# Fitting a helical minibinder to DCP2

On the mRNA decapping enzyme DCP2 (NUDT20), a binder faces a mixed surface, where nonpolar side chains lie among lysines, arginines and amides. It has to cover the greasy parts without stripping water from polar groups and leaving them unpartnered. All structures and binding effects described here were computed and would need experiments to confirm them.

The amniote target sequence was: SMGVPTYGAIILDETLENVLLVQGYLAKSGWGFPKGKVNKEEAPHDCAAREVFEETGFDIKDYICKDDYIELRINDQLARLYIIPGIPKDTKFNPKTRREIRNIEWFSIEKLPCHRNDMTPKSKLGLAPNKFFMAIPFIRPLRDWLSRRFGDSSDSDNGFSSTGSTP

The starting 85-residue binder was: DRRMFRRKLEILERFAEAFDADDSDGMLEAISEFADLLEDSGVSTDLSAFRKAERKLRNRDDISDDSLIMLRASFGVLLENYADQ

In silico complex, binder last:
């Protein structure tokens, strides 16, 4: 494949309302989920833990559930983000690679743009969506995943799932 | 090359502005310029998603918000992977 797979994490707080995003420099100056390219012979979960630790200072190794992830192909490059809920919002995050990471912040899922053209994301957020390019594709799949795992028991549809919940 | 990287970044920003404004002609121009730039640089990458979007926009065919969002993400991926080419 032309693109080396990337692995990382969607870290959520105790309320499940907020996700942790990182902002890099230059090509990565937008906000995105912490992730990076797998090394040769590195297992996906090891890559996710390494990249998340490098970019946020937080070690997800003991929190990873192997089946809890969202996976997308973006221009034929795989991106898998393990879902890590319940991390206290007051957790201290400090990148180990400050030359690569400008900021780390919590963002409300409700206020982030999603990939559907409805009346909400652009006008409600008032944000320049060009700052969230790398996060946007994951937002609707994340909402669907959270609804199935933690939502009301009424499960109103099959849910959109990119990969992680499908046997 | 810093100049080539800056040029690629400027094209991405123009695409993002056109996307926010629902400016089909602006998006088409940015998509075409970015794909042409990568091909002219000799980058061996699959640009079929860009060329498909280019064709649809040129023909005024429908293109979904999901496809446009994924295309915006593809700009980012390609910029990260080929920034200095």
């Amino acid at each position: 494949s032309m693109g080396v797979p990337t692995y990382g994490a969607i870290i959520l707080d105790e309320t499940l309302e907020n996700v942790l995003l990182v902002q890099g420099y230059l090509a990565k100056s937008g906000w995105g989920f912490p992730k990076g390219k797998v090394n040769k012979e590195e297992a996906p979960h090891d890559c996710a833990a390494r990249e998340v630790f490098e970019e946020t200072g937080f070690d997800i190794k003991d929190y990873i559930c192997k089946d809890d992830y969202i996976e997308l192909r973006i221009n034929d490059q795989l991106a898998r983000l393990y879902i890590i809920p319940g991390i206290p919002k007051d957790t201290k995050f400090n990148p180990k690679t400050r030359r690569e990471i400008r900021n780390i912040e919590w963002f409300s899922i409700e206020k982030l743009p999603c990939h559907r053209n409805d009346m909400t994301p652009k006008s409600k957020l008032g944000l320049a969506p060009n700052k969230f390019f790398m996060a946007i594709p994951f937002i609707r799949p994340l909402r669907d995943w959270l609804s199935r795992r933690f939502g009301d028991s009424s499960d109103s549809d099959n849910g959109f799932s990119s990969t992680g919940s499908t046997p | 090359d810093r100049r080539m990287f800056r040029r690629k970044l400027e094209i991405l920003e123009r695409f993002a502005e056109a996307f926010d404004a629902d400016d089909s002609d602006g998006m088409l121009e940015a998509i075409s310029e970015f794909a042409d730039l990568l091909e002219d640089s000799g980058v061996s990458t699959d640009l079929s998603a860009f060329r498909k979007a280019e064709r649809k926009l040129r023909n005024r065919d429908d293109i979904s918000d999901d496809s446009l969002i994924m295309l915006r993400a593809s700009f980012g991926v390609l910029l990260e992977n080929y920034a200095d080419q």

The binder met the target through its helices 1 and 4. Each variant was made from the incumbent, the best design so far, and compared with it.

## The face of helix 4

V77P left the design a much weaker predicted binder. Binder V77 had rested against target I74 and Q77, whereas the proline variant could not be placed with confidence. Proline lacks a backbone NH and may have distorted helix 4, but no reliable contacts were available to confirm this.

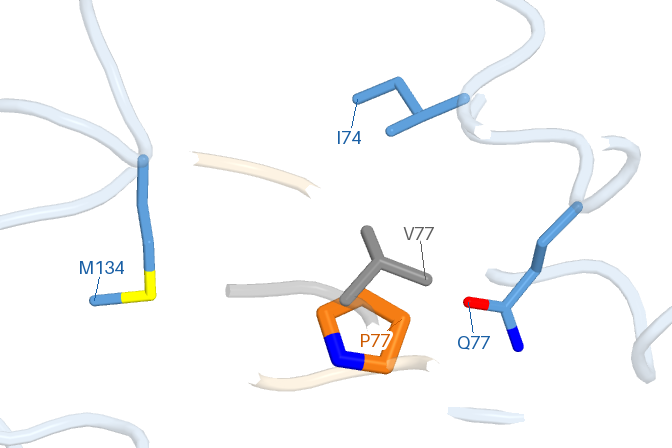
V77P is shown near target I74, Q77 and M134, with the old side chain gray, the new one orange and target residues blue. Each close-up shows one of several predicted models, with close polar atoms joined by dashes; the description keeps to bonds found in a majority of the models.

R72L lowered predicted binding. Binder R72 had lain against target F133 and donated a hydrogen bond to the backbone of P129. Leucine touched target L127 instead, and the binder shifted, pulling its F5 off target L26 and A27. Arginine offers both a long packing surface and a polar tip, and leucine probably could not stand in for that combination.

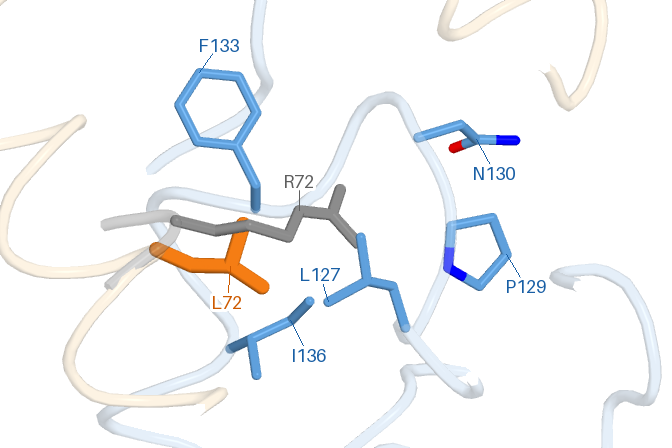
R72L is shown with target L127, P129, N130, F133 and I136.

L79D rendered the binder far less sticky in the model. Aspartate still met target A27, as leucine had, but an alanine methyl offers a charge nothing in return for lost water. That likely penalty came despite a new salt bridge from binder D84 to target K37.

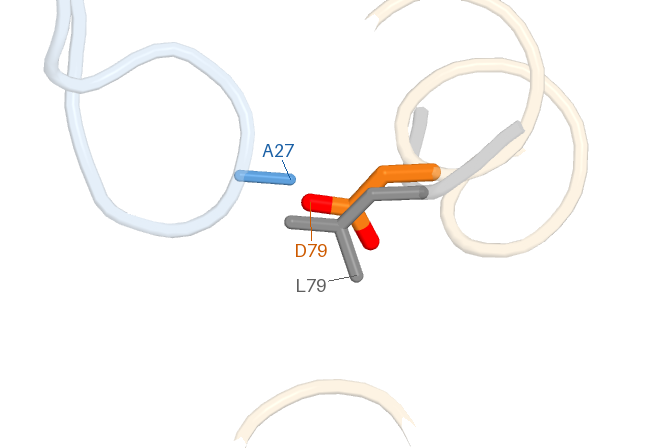
L79D is shown beside target A27.

L79Q left a weaker predicted binder. Glutamine only grazed target A27, and binder F5 lost its hold on L26 and A27, although binder D84 paired with target K28 and K37. The neutral amide cost less than aspartate, but both results suggested a need for nonpolar character here. The starting design remained the incumbent.

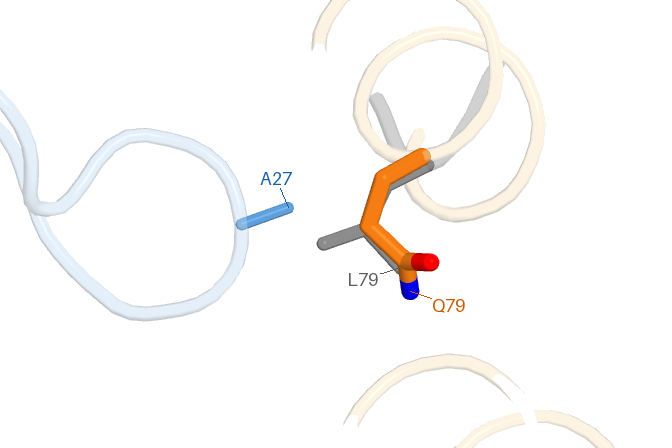
L79Q is shown next to target A27.

## Beside the target's F133 and R116

L12N raised predicted binding sharply. Binder L12 had leaned on target F133, while asparagine made no lasting target contact. Elsewhere, binder E80 settled against target A27, N81 hydrogen-bonded to Q77, and D84 formed a salt bridge with K37. Binder R72 exchanged its bond to the P129 backbone for one to N130, and some packing on L26 and A27 was lost. The benefit was probably indirect, arising from how the helices sat. This variant became the incumbent.

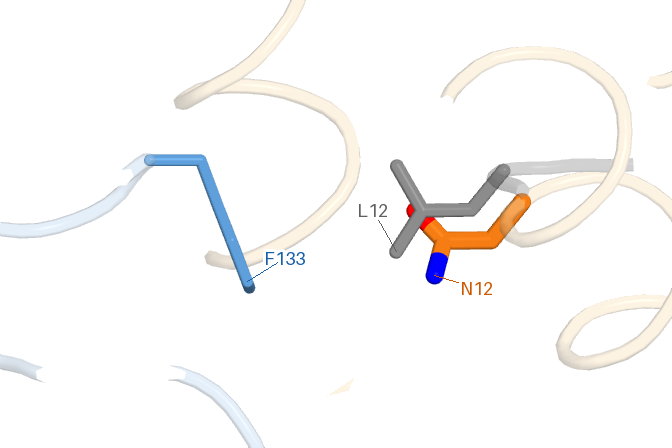
L12N is shown with target F133.

L68V rendered the binder less sticky by prediction. Both leucine and valine lay against target R116, so the contacts did not explain the decline. Valine is shorter and less suited to helices, either of which might have mattered.

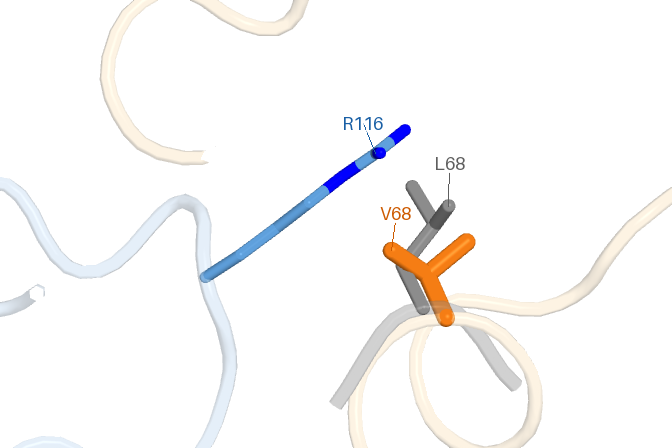
L68V is shown beside target R116.

## The amide-lined edges

R72Q with N81S left a much weaker predicted binder. Glutamine kept the hydrogen bond to target N130 and added one to the A128 backbone, but gave up arginine's packing on F133. Serine, shorter than asparagine, lost the bonds to target K37 and Q77. The binder also moved, breaking its D22 salt bridge to target R116. Neither change could be blamed alone.

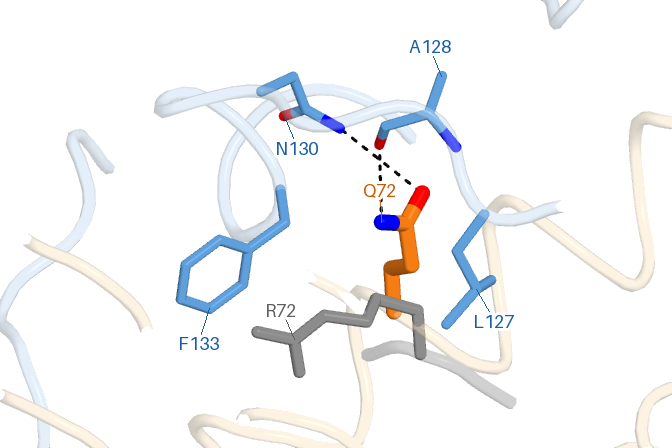
R72Q is shown among target L127, A128, N130 and F133.

F50E lowered modelled binding. This helix 3 position only brushed target N75 before and after, though binder S74 lost its packing on that residue. Replacing an aromatic ring with a charge may have disturbed the binder's own core and, through it, the seating of helix 4.

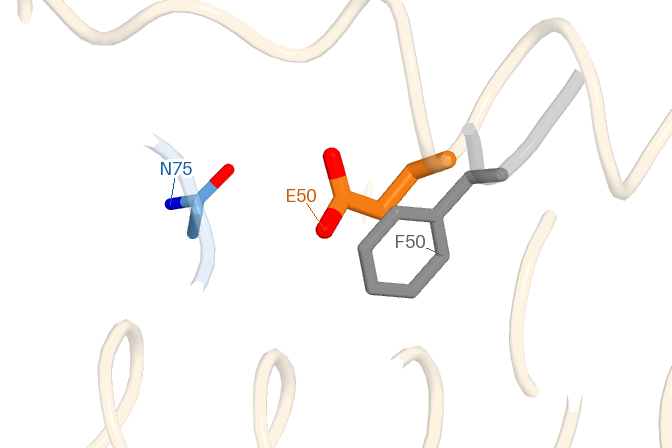
F50E is shown near target N75.

D20S with M27D rendered the binder much less sticky in the calculation. Binder D20 had packed against target N130, which serine no longer held. On helix 2, M27 had skimmed target R116, whereas aspartate skimmed N130 in a displaced complex that lacked the salt bridge from binder D22 to R116. The lost contact, the added charge or both could have been responsible.

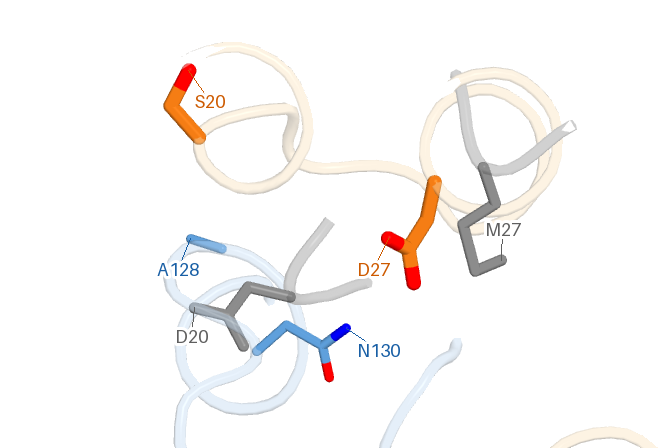
D20S and M27D are shown with target A128 and N130, the old binder overlaid on the new pose.

## Along helix 4 and a nearby loop

V77A left a far weaker predicted binder. Alanine scarcely reached target I74 and Q77, against which valine had fitted. Because alanine favors helices, this result pointed to lost nonpolar bulk, suggesting that proline's trouble could also have involved packing.

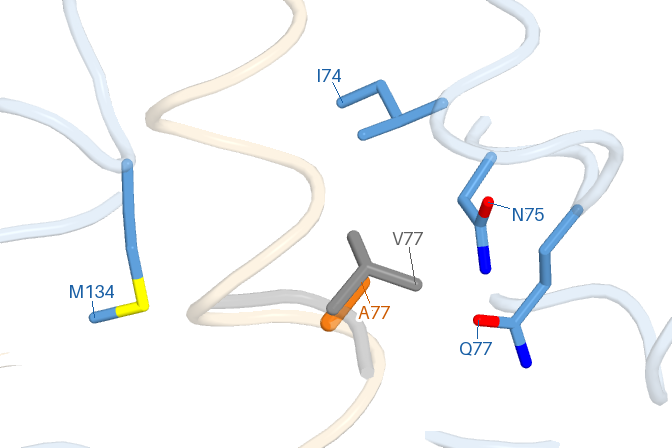
V77A is shown with target I74, N75, Q77 and M134.

D46E with D65E lowered expected binding. Each change kept the charge and added a methylene, bringing the binder's loop residue 46 onto target N75 and residue 65 onto H115, where the aspartates had made only glancing contact. However, binder S74 and L78 came away from N75. The extra reach may have displaced more useful packing.

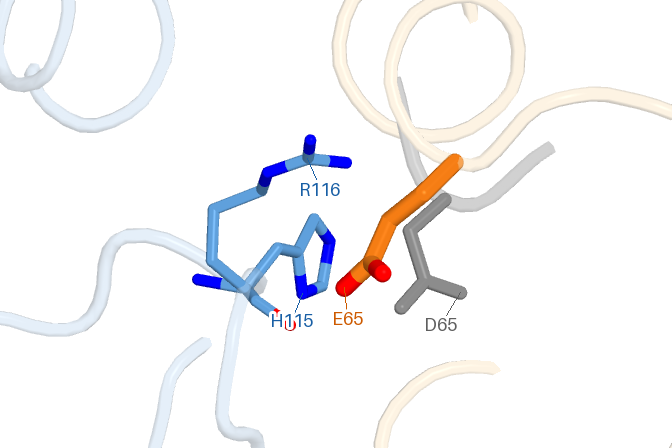
D65E is shown beside target H115 and R116.

E80L with N81H rendered the binder far less sticky in the model. Leucine kept glutamate's packing on target A27 and K28 but removed a negative charge beside that lysine. Histidine rested on target M2 and gave up asparagine's hydrogen bonds to K37 and Q77. Together they apparently suited this polar edge poorly.

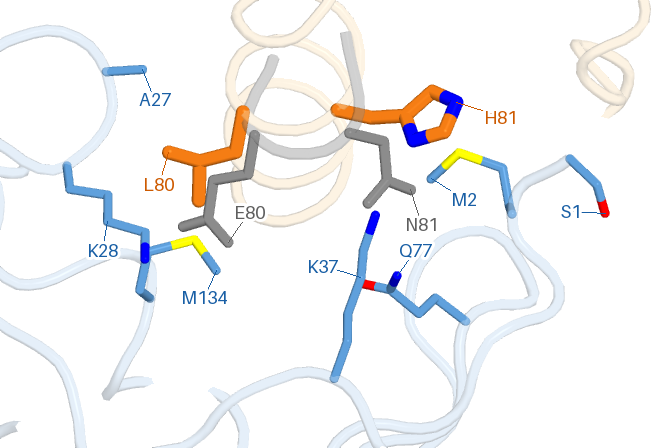
E80L and N81H are shown with target residues including M2, A27, K28, K37 and Q77.

R72K with N81D left a much weaker predicted binder. Lysine stayed on target F133 but lost arginine's hydrogen bond to N130. Aspartate kept the bond to target Q77 and formed a salt bridge with K37. Since position 81 retained its partners, the lysine was the likelier cause, though it was not tested alone. The L12N design remained the incumbent.

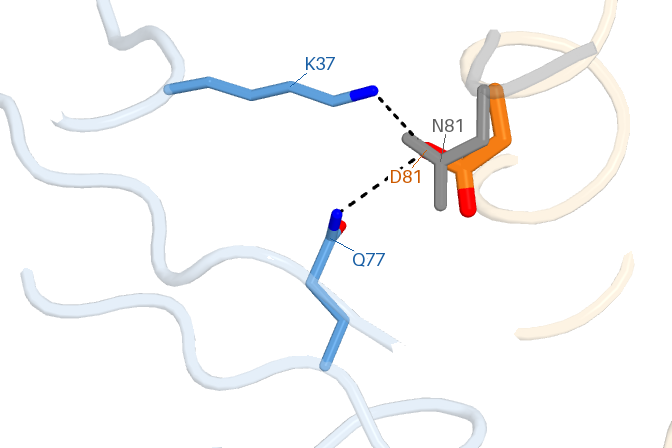
N81D is shown with target K37 and Q77.

## Helix 1 and the residues around it

A16G with D20E raised predicted binding. Glycine, like alanine, hardly touched target N130, while glutamate packed against it as aspartate had. The new contacts lay elsewhere: binder F5 and L9 settled on target L26, and binder D65 hydrogen-bonded to H115. A smaller residue one turn from a longer one may have let helix 1 sit more comfortably, but their contributions were not separated. Both changes joined L12N in the new incumbent.

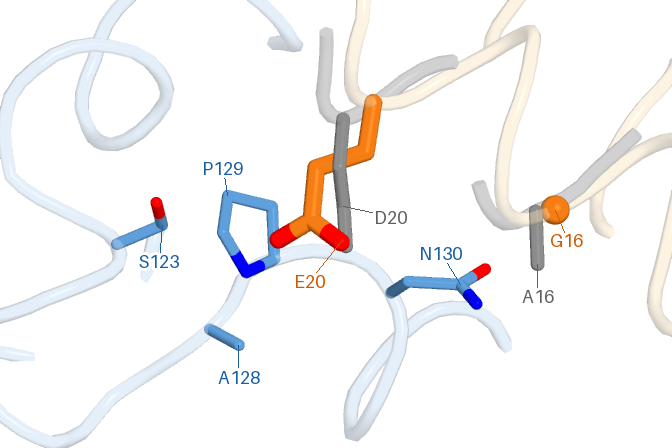
D20E and A16G are shown near target S123, A128, P129 and N130.

L9A rendered the binder much less sticky by prediction. Alanine could not keep leucine's contact with target L26. The binder shifted, its F5 also left L26, and its F19 and D22 let go of target R116. This leucine-to-leucine contact appeared to help hold helix 1 in register.

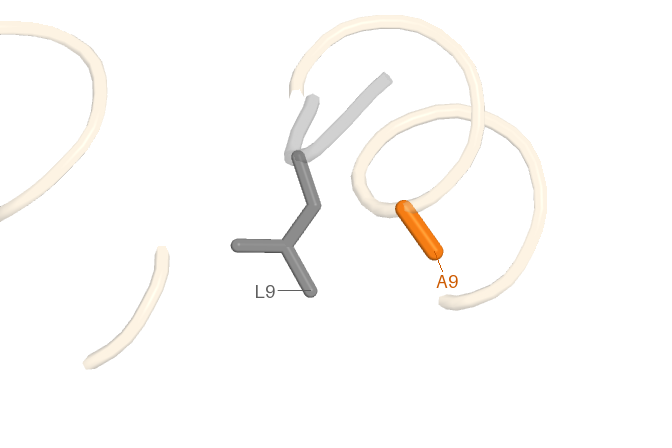
L9A is shown with the old binder overlaid on the new pose and no target residue near enough to draw.

D46N with L79I left an about equally good predicted binder. Loop residue 46 stayed peripheral, brushing target N75 and now D76. Isoleucine preserved leucine's packing on target A27, consistent with the nonpolar preference suggested earlier. The incumbent was retained.

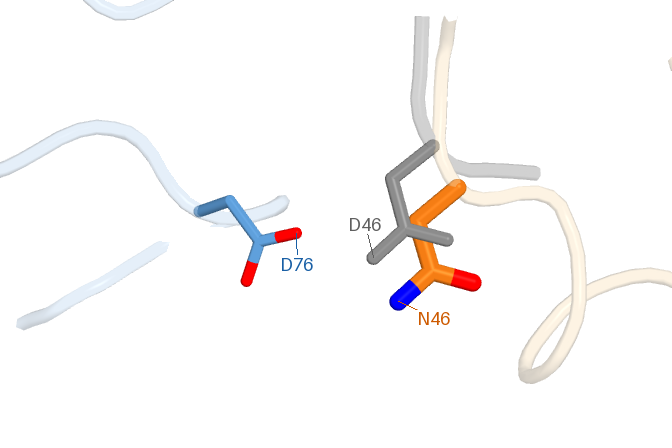
D46N is shown near target D76.

E20Q kept predicted binding roughly steady. Glutamine touched target P129 and N130 only lightly, where glutamate had packed on N130. A negative charge therefore seemed unnecessary at this position, although the incumbent kept its glutamate.

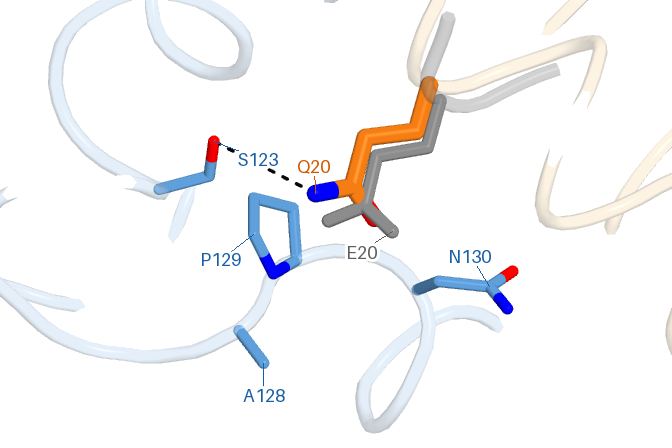
E20Q is shown with target S123, A128, P129 and N130.

R72I rendered the binder far less sticky in the model. Isoleucine retained the packing on target F133 but could not hydrogen-bond to N130. The binder slid, losing its L9 contact with target L26 and its F19 and D22 contacts with R116. As with leucine, a purely nonpolar side chain seemed unable to fix the orientation.

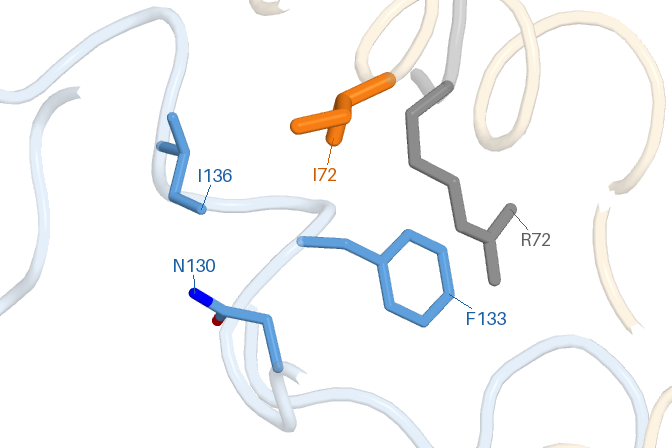
R72I is shown with target N130, F133 and I136.

## The assembled interface

The best design carried L12N, A16G and D20E. It was predicted to bind far better than the start, with a confidently modelled interface.

Its sequence was: DRRMFRRKLEINERFGEAFEADDSDGMLEAISEFADLLEDSGVSTDLSAFRKAERKLRNRDDISDDSLIMLRASFGVLLENYADQ

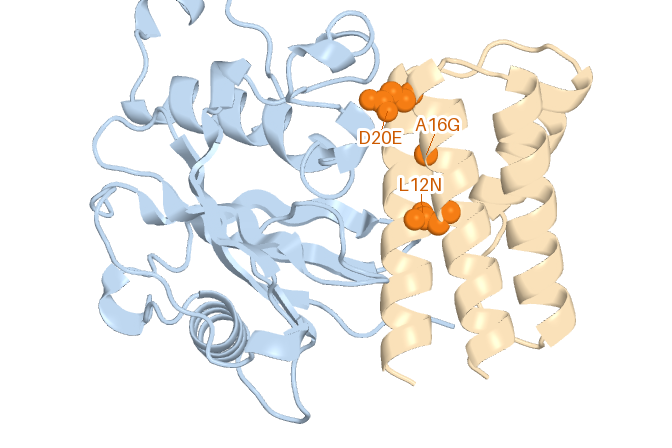
The final complex is shown with the target pale blue, the binder pale orange and the side chains that differ from the start as orange spheres.

The predictions favored a nonpolar center on helix 4, with binder V77 on target I74 and leucine or isoleucine at 79 on A27. Binder I69 and M70 also covered target I136, P137 and I74, though neither was varied. On helix 1, binder F5 and L9 covered target L26, while position 12 did better as asparagine than as leucine.

Around that center, the predictions favored arginine at binder position 72, spanning target F133 and N130, and glutamate or glutamine at 20 in the design carrying G16. Binder N81 and D84 supplied polar partners for target K37, and D22 and D65 supplied negative charge for R116. The changes to avoid were those that shrank positions 9, 68 or 77, put proline at 77, made 79 polar, charged position 50 or replaced R72.